An isoleucine on a strand beside a helix is the landmark of this site on UPF0237 protein FJ280_13245, from Planctomycetota. Two helices of a 64-residue minibinder meet over it. All structures and binding effects described here are computed, and none has been measured.

Target sequence: MSDHKTTQICIVTVTGADRVGIVARLATVMARANVNIVDINQKIMEDYFVMTMAVDIGQAPLDIGQLRKQLDQVGRQMALKITIQDESIFKAMHRV

Starting binder: SEERKERQLETYQRVLNKIKEEPPDEELIKEFEDTMEAFRNGKITEKEFKEGFKKFVEKAEELQ

Backbone model:
Amino acid sequence: MSDHKTTQICIVTVTGADRVGIVARLATVMARANVNIVDINQKIMEDYFVMTMAVDIGQAPLDIGQLRKQLDQVGRQMALKITIQDESIFKAMHRV
Amino acid sequence: SEERKERQLETYQRVLNKIKEEPPDEELIKEFEDTMEAFRNGKITEKEFKEGFKKFVEKAEELQ
């Protein structure tokens, strides 16, 4: 019964020129990797697209480093800056 | 649980809404809306729901 939780939340941040298909492309990466999307927020800042996506990789067959590599490739293909960080880093912060 | 399912549906509705802002085929949107309703009503499993989402976003990517 000592079942271990299989949740690992990562925060994906995307910035770059606003263009058609960014959300669909990123959602496709997540779906193909069996990564669950937990939350999505987006803002358009002048000429730039800014989005955060919270994802759960706990049930995925890849780790955060492998997902980062796939996201880096999307970033190169679409001229976007994409970063990913484990949520635990954000939860350790008390202020902001 | 039913609460977890509803939170999941709310999240995927937000993803759908973002994709709809750059409108793909109206038929594609309806297809995924039907998939969400089937999942809500217990007609398909979570695995089947996620497979439907994958097909939806792959097609949306192709059209956008």

That isoleucine is target I37, covered by binder T11, Y12 and V15 from helix 1 and F53 from helix 3. Binder helix 1 follows the target strand, while helix 3 lies along the target helix bearing A24, R25, A27, T28, A31 and R32. Every mutation is in the binder, and each mutant is made from and compared with the best design so far, initially the starting binder.

What does Y12->E do in helix 1?

Result: The mutant is predicted to bind far worse. Binder Y12 rests on target I37 and hydrogen bonds to its backbone and to target N36. With glutamate, the binder cannot be placed reliably, probably because a shorter, charged side chain supplies neither the ring's packing nor the hydroxyl's reach.

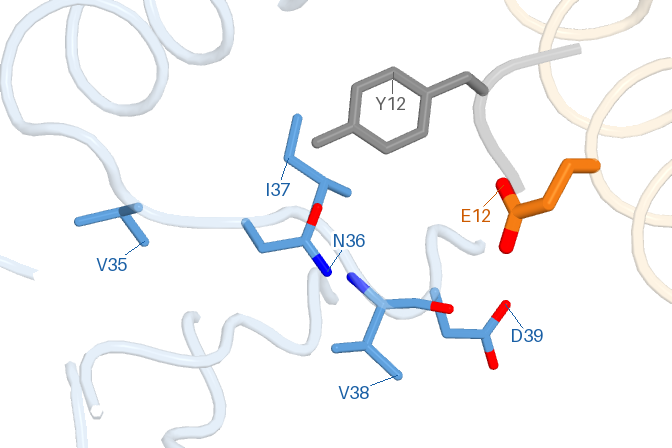
Y12->E is laid onto the earlier pose near target N36, I37 and V38, with the old side chain gray, the new one orange and target residues blue. Throughout, dashed lines are the polar contacts of just the one model drawn; a bond that most other predictions lack is treated as absent in the text.

How does L9->I/V57->L, in helices 1 and 3, affect binding?

Result: The pair is predicted to be strongly deleterious. Binder L9 has no lasting contact with the target, whereas V57 fits against target A27 and T28. No dependable binding arrangement emerges for the mutant. Leucine may be too long for that spot, though the branched isoleucine could also disturb the binder's own fold.

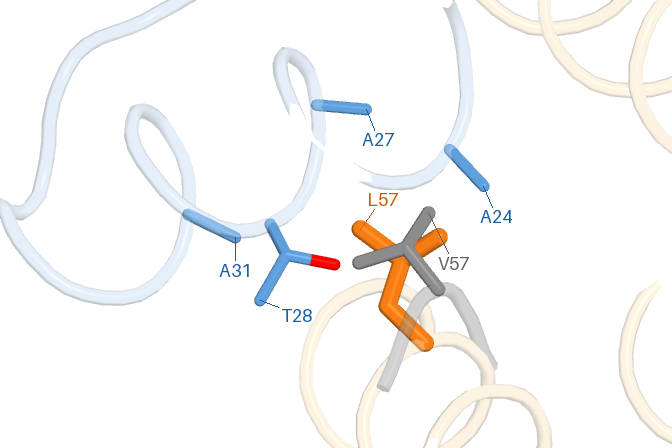
V57->L is shown with target A24, A27, T28 and A31.

What follows from K18->R/A60->I, in the same two helices?

Result: This mutant is predicted to bind worse. Arginine lies against target V23 and Q42 as lysine does, and isoleucine, like alanine, only grazes target A24. Binder K50 even gains contact with target N36, so the contacts do not explain the decline.

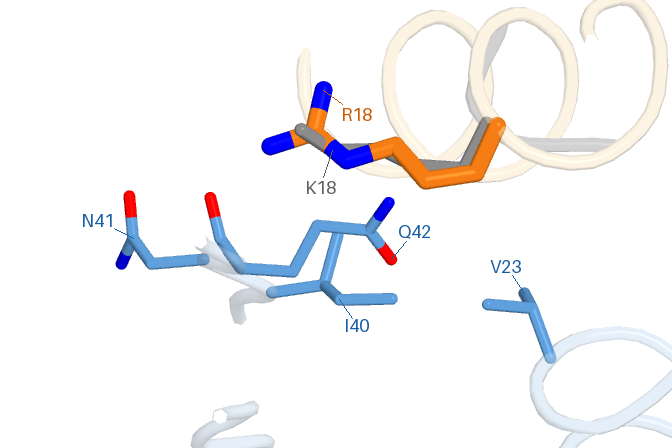
K18->R is shown beside target V23, I40 and Q42.

How does the complex respond to K18->V/E58->Y?

Result: These mutations are predicted to destabilize it greatly. They remove the lysine that reaches target V23 and Q42 and the helix 3 glutamate that forms a salt bridge with target R32. The mutant's placement is too uncertain to reveal new contacts, and either loss could be responsible.

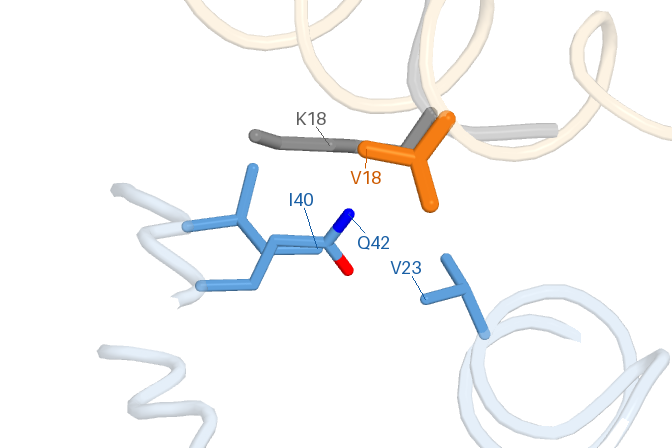
K18->V appears with target V23, I40 and Q42.

What is the effect of R14->L/V57->T?

Result: The combination is predicted to be deleterious. On helix 1, binder position 14 trades a salt bridge with target D39 for packing against target I40. The threonine touches target T28 and A31 rather than A27 and T28, while target R32 leaves binder K54 and E58 and pairs with binder E61. Both the altered charge pairing and the more polar position 57 may contribute.

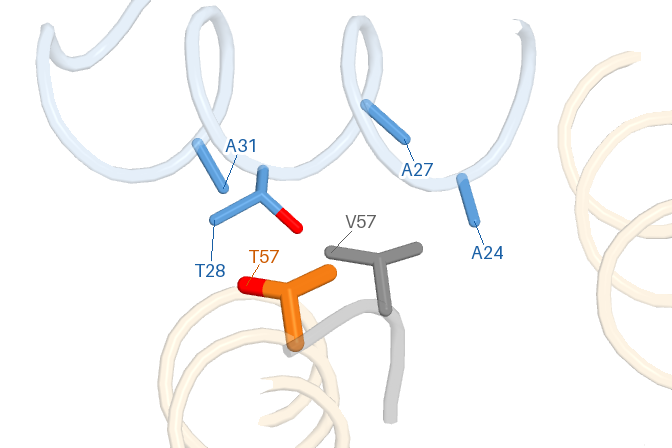
V57->T is drawn among target A24, A27, T28 and A31.

How does R14->K/I19->V fare?

Result: Binding is predicted to be worse. Lysine keeps the salt bridge to target D39 and adds contact with target I40. In the loop after helix 1, binder I19 touches target V23 and A24, but valine reaches only A24. That lost hydrophobic contact is a plausible cause, although the lysine may share the blame.

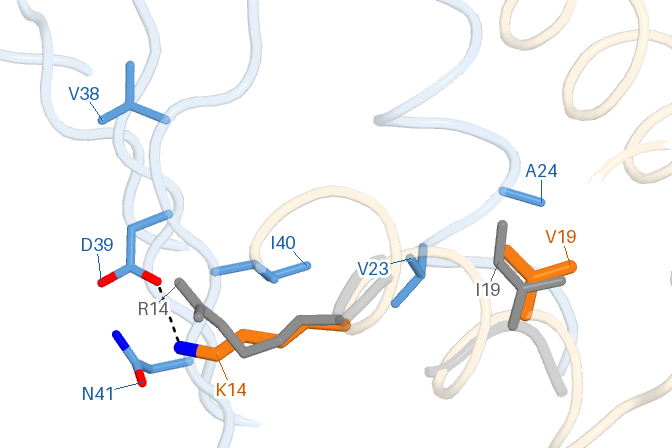
R14->K/I19->V is shown with target V23, A24, D39 and I40.

What happens with R14->N/E58->Q?

Result: The mutant is predicted to bind much worse. The salt bridges to target D39 and R32 both disappear, leaving asparagine just brushing target I40 and glutamine just brushing target R32. Amides can hydrogen bond but carry no charge, which suggests that at least one of these charge pairs matters.

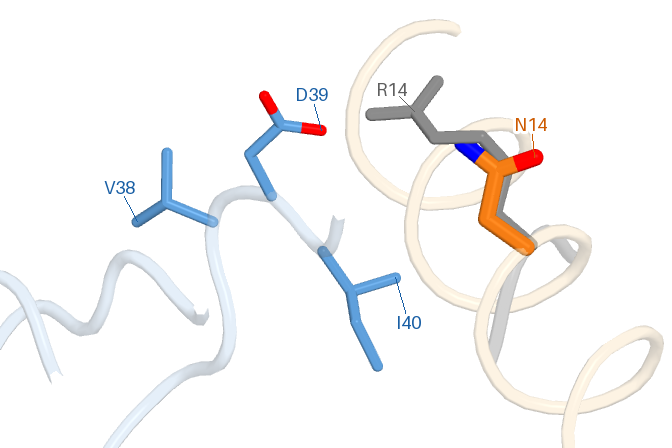
R14->N is shown next to target V38, D39 and I40.

What does E61->Y do near the end of helix 3?

Result: It is predicted to stabilize the complex, and this mutant becomes the best design so far. The glutamate lies against target R25 and T28 and pairs with the charge of R25, whereas tyrosine settles on target A24. Covering that small hydrophobic residue may help. Still, the contacts explain little, since binder F53 loses target I37, and binder V57 loses target A27 and its backbone hydrogen bond to target T28.

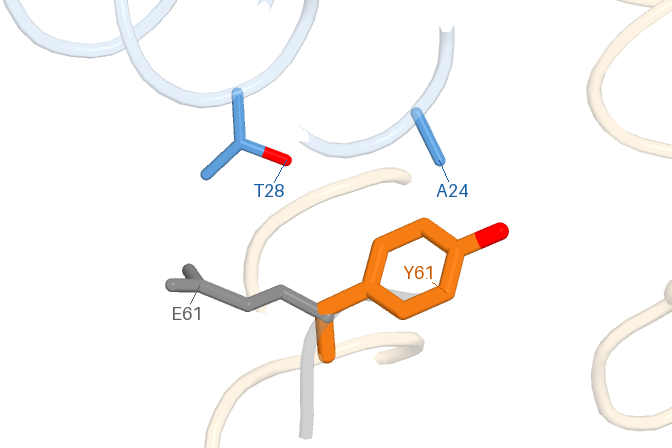
E61->Y appears near target A24 and T28, with the old binder laid onto the new pose.

How does Q8->K/R14->K in helix 1 compare?

Result: It is predicted to bind worse. Binder Q8 hydrogen bonds to target N36 in the best design so far, but K8 hardly reaches it, and binder Y12 loses its bond to N36 too. Binder K14 retains the bridge to target D39 and bonds to the backbone of target I40, while binder K50 gains a bond to target N34. These gains apparently do not offset the losses around N36, or else arginine itself suits position 14 better.

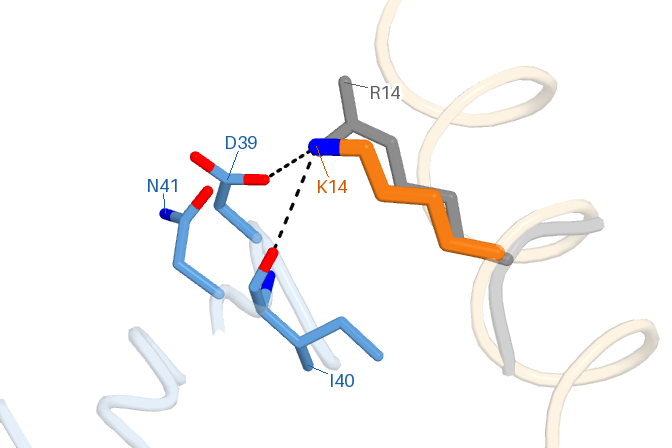
R14->K is drawn with target D39, I40 and N41.

What comes of K18->L/V57->A/Y61->D?

Result: Together they are predicted to be deleterious. Leucine gives up the lysine's hydrogen bond to target Q42 and adds packing on target I40. Alanine picks up target A27 and a backbone bond to target T28, and aspartate forms a salt bridge with target R25. These mostly favorable-looking contacts neither explain the outcome nor single out a mutation.

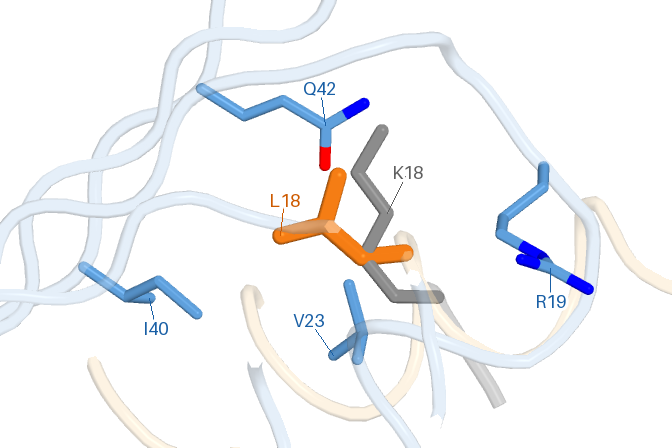
K18->L is shown among target R19, V23, I40 and Q42.

What difference does K54->R make in helix 3?

Result: The mutation is predicted to be about neutral and is not kept. Either side chain leans on target A31, and a new contact between binder V15 and target I40 brings no clear benefit. The hydrocarbon stem that lysine and arginine share probably does the packing.

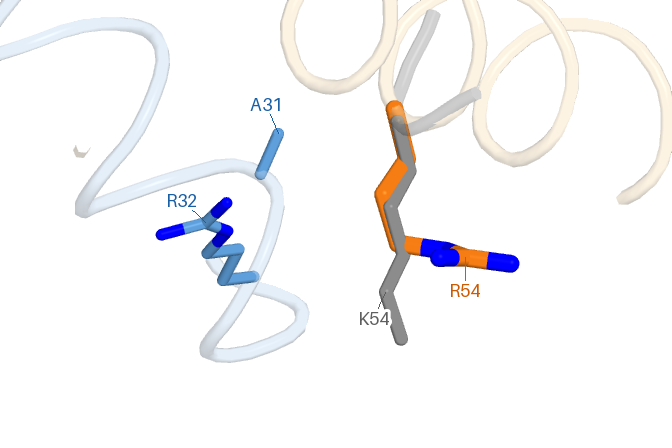
K54->R appears beside target A31 and R32.

What does V57->A do by itself?

Result: It is predicted to destabilize the complex severely. Valine here contacts target T28, while alanine also touches target A27 and makes a backbone hydrogen bond to T28, so the contacts alone do not account for the drop. A lone methyl group may leave the space between the helices underfilled. This makes V57->A the likely liability in the earlier triple mutant.

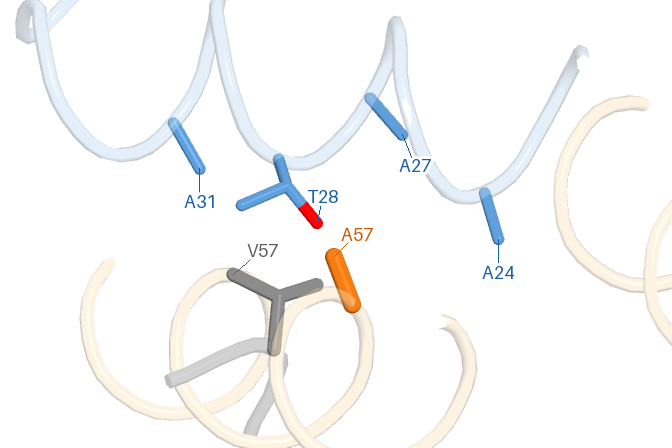
V57->A is shown facing target A24, A27, T28 and A31.

How does E21->W/E22->N/K54->Q, spanning the loop and helix 3, turn out?

Result: The mutant is predicted to bind better, and all three mutations are carried forward alongside Y61. Binder position 21 has no consistent target contact before or after, and position 22 stays on target V20. Glutamine at 54 keeps target A31 and adds R32, perhaps because it escapes the repulsion between lysine and arginine. Binder V15 and K18 also gain packing on target I40. No one mutation can be given the credit.

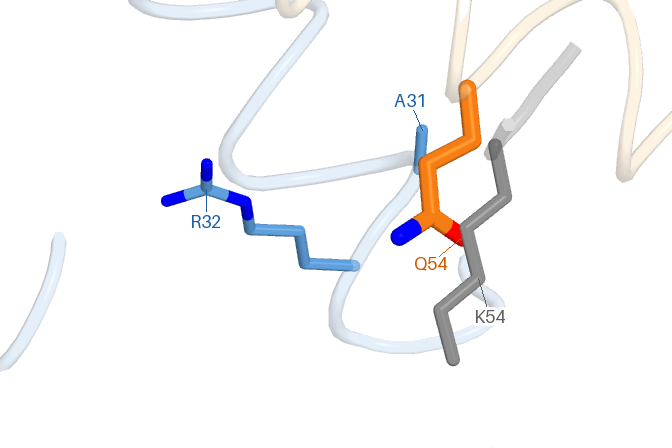
K54->Q is drawn with target A31 and R32.

What does K18->L/Y61->D do in this background?

Result: The pair is predicted to be beneficial and joins the best design so far. Leucine keeps the lysine's contacts with target V23, I40 and Q42, though not N41, and an uncharged side chain plausibly suits this largely hydrophobic patch. Aspartate stays against target A24 and R25, replacing tyrosine's hydrogen bond to R25 with a salt bridge. Binder I19 lets go of target A24, and binder N22 of target V20. The earlier mutant with this pair also carries V57->A, which again points to alanine, although the backgrounds differ.

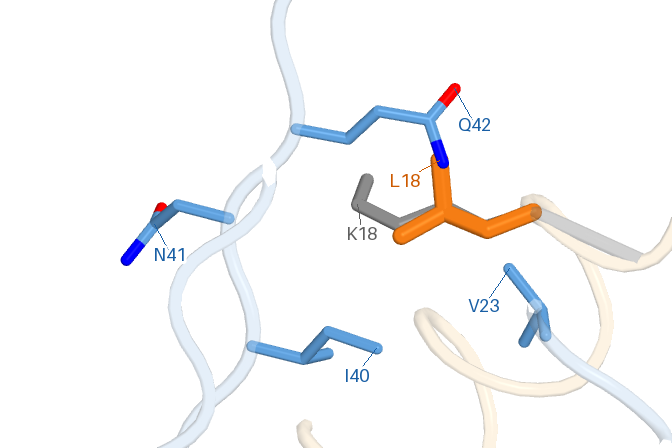
K18->L is shown with target V23, I40, N41 and Q42.

How does I19->F/K20->F in the loop affect the complex?

Result: Much worse binding is predicted. Binder K20 now forms a salt bridge with target D18 and rests on target V20, and phenylalanine does neither. The ring at 19 contacts target A24 and A27 instead of V23. Binder Q54 and E58 also stop packing against target R32, so the bulkier loop may shift helix 3.

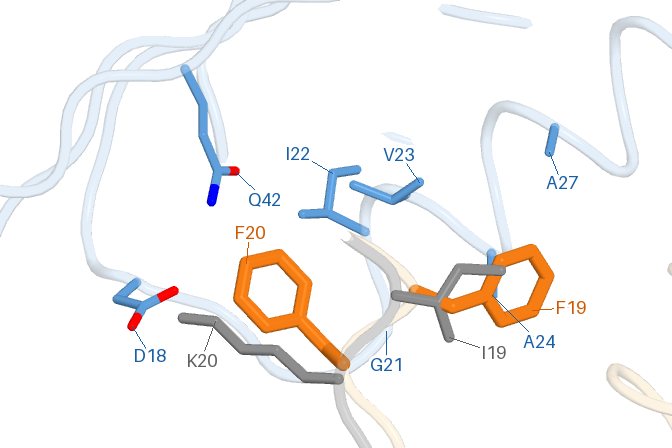
I19->F/K20->F appears near target D18, V23, A24 and A27.

What is the outcome of I19->K alone?

Result: It is predicted to be highly deleterious. Isoleucine sits on target V23, whereas lysine goes to target I44. Binder K20 likewise moves from target V20 to I44, and binder W21 takes over target V23. A charge at this hydrophobic position seems to displace the loop.

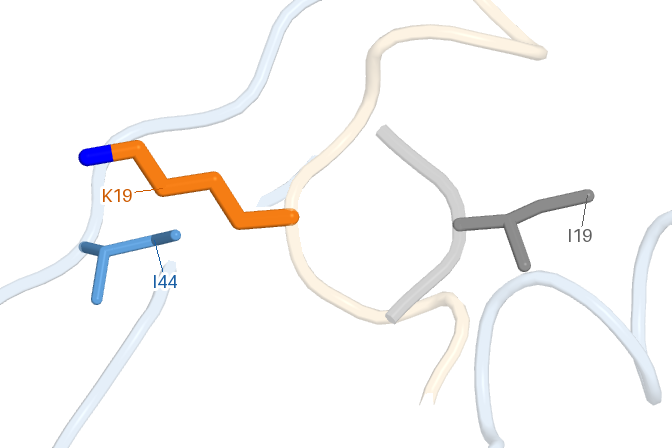
I19->K is shown with target I44, the old binder laid onto the new pose.

What does V57->L/E58->Q/A60->Q do in helix 3?

Result: The mutant is predicted to bind far worse. Leucine keeps target A27 but loses the packing and backbone bond to target T28. Binder Q58 no longer engages target R32, and Q60, like alanine, merely skims target A24. Binder D61 also loses its packing on target A24 and R25, as though the helix were lifted away. V57->L and E58->Q each occur in another strongly deleterious mutant, but neither is tested alone.

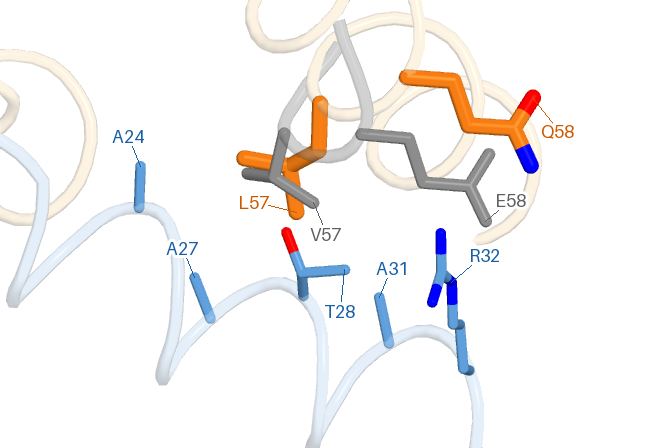
V57->L/E58->Q is drawn with target A27, T28, A31 and R32.

The best design overall differs from the start by K18->L/E21->W/E22->N/K54->Q/E61->D. It is predicted to bind far better than the starting binder, and its interface is modelled with confidence.

Final binder: SEERKERQLETYQRVLNLIKWNPPDEELIKEFEDTMEAFRNGKITEKEFKEGFQKFVEKADELQ

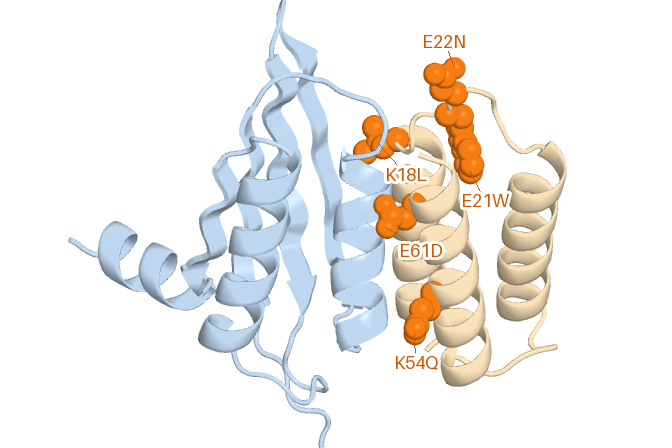
The whole final complex is shown with the target pale blue, the binder pale orange and the side chains that differ from the start as orange spheres.

The predictions favor a closely fitted hydrophobic center. Binder T11, Y12, V15 and F53 cover target I37, with T11 and Y12 also hydrogen bonding to the strand's backbone. Single mutations give the clearest preferences in the binder: tyrosine over glutamate at 12, isoleucine over lysine at 19, against target V23, and valine over alanine at 57, against target A27 and T28. Leucine at 18 and glutamine at 54 are favored only as parts of combinations.

Around that center, the predictions favor complementary charges: binder R14 with target D39, binder K20 with target D18, and binder E58 with target R32. Binder D61 pairs with target R25, though tyrosine's advantage over glutamate suggests that charge is not essential there. The changes to avoid are a charge at binder 12 or 19 and a smaller residue at 57. On the weaker evidence of combined mutations, the predictions also disfavor leucine or threonine at 57, phenylalanines at 19 and 20, and replacing R14 or E58.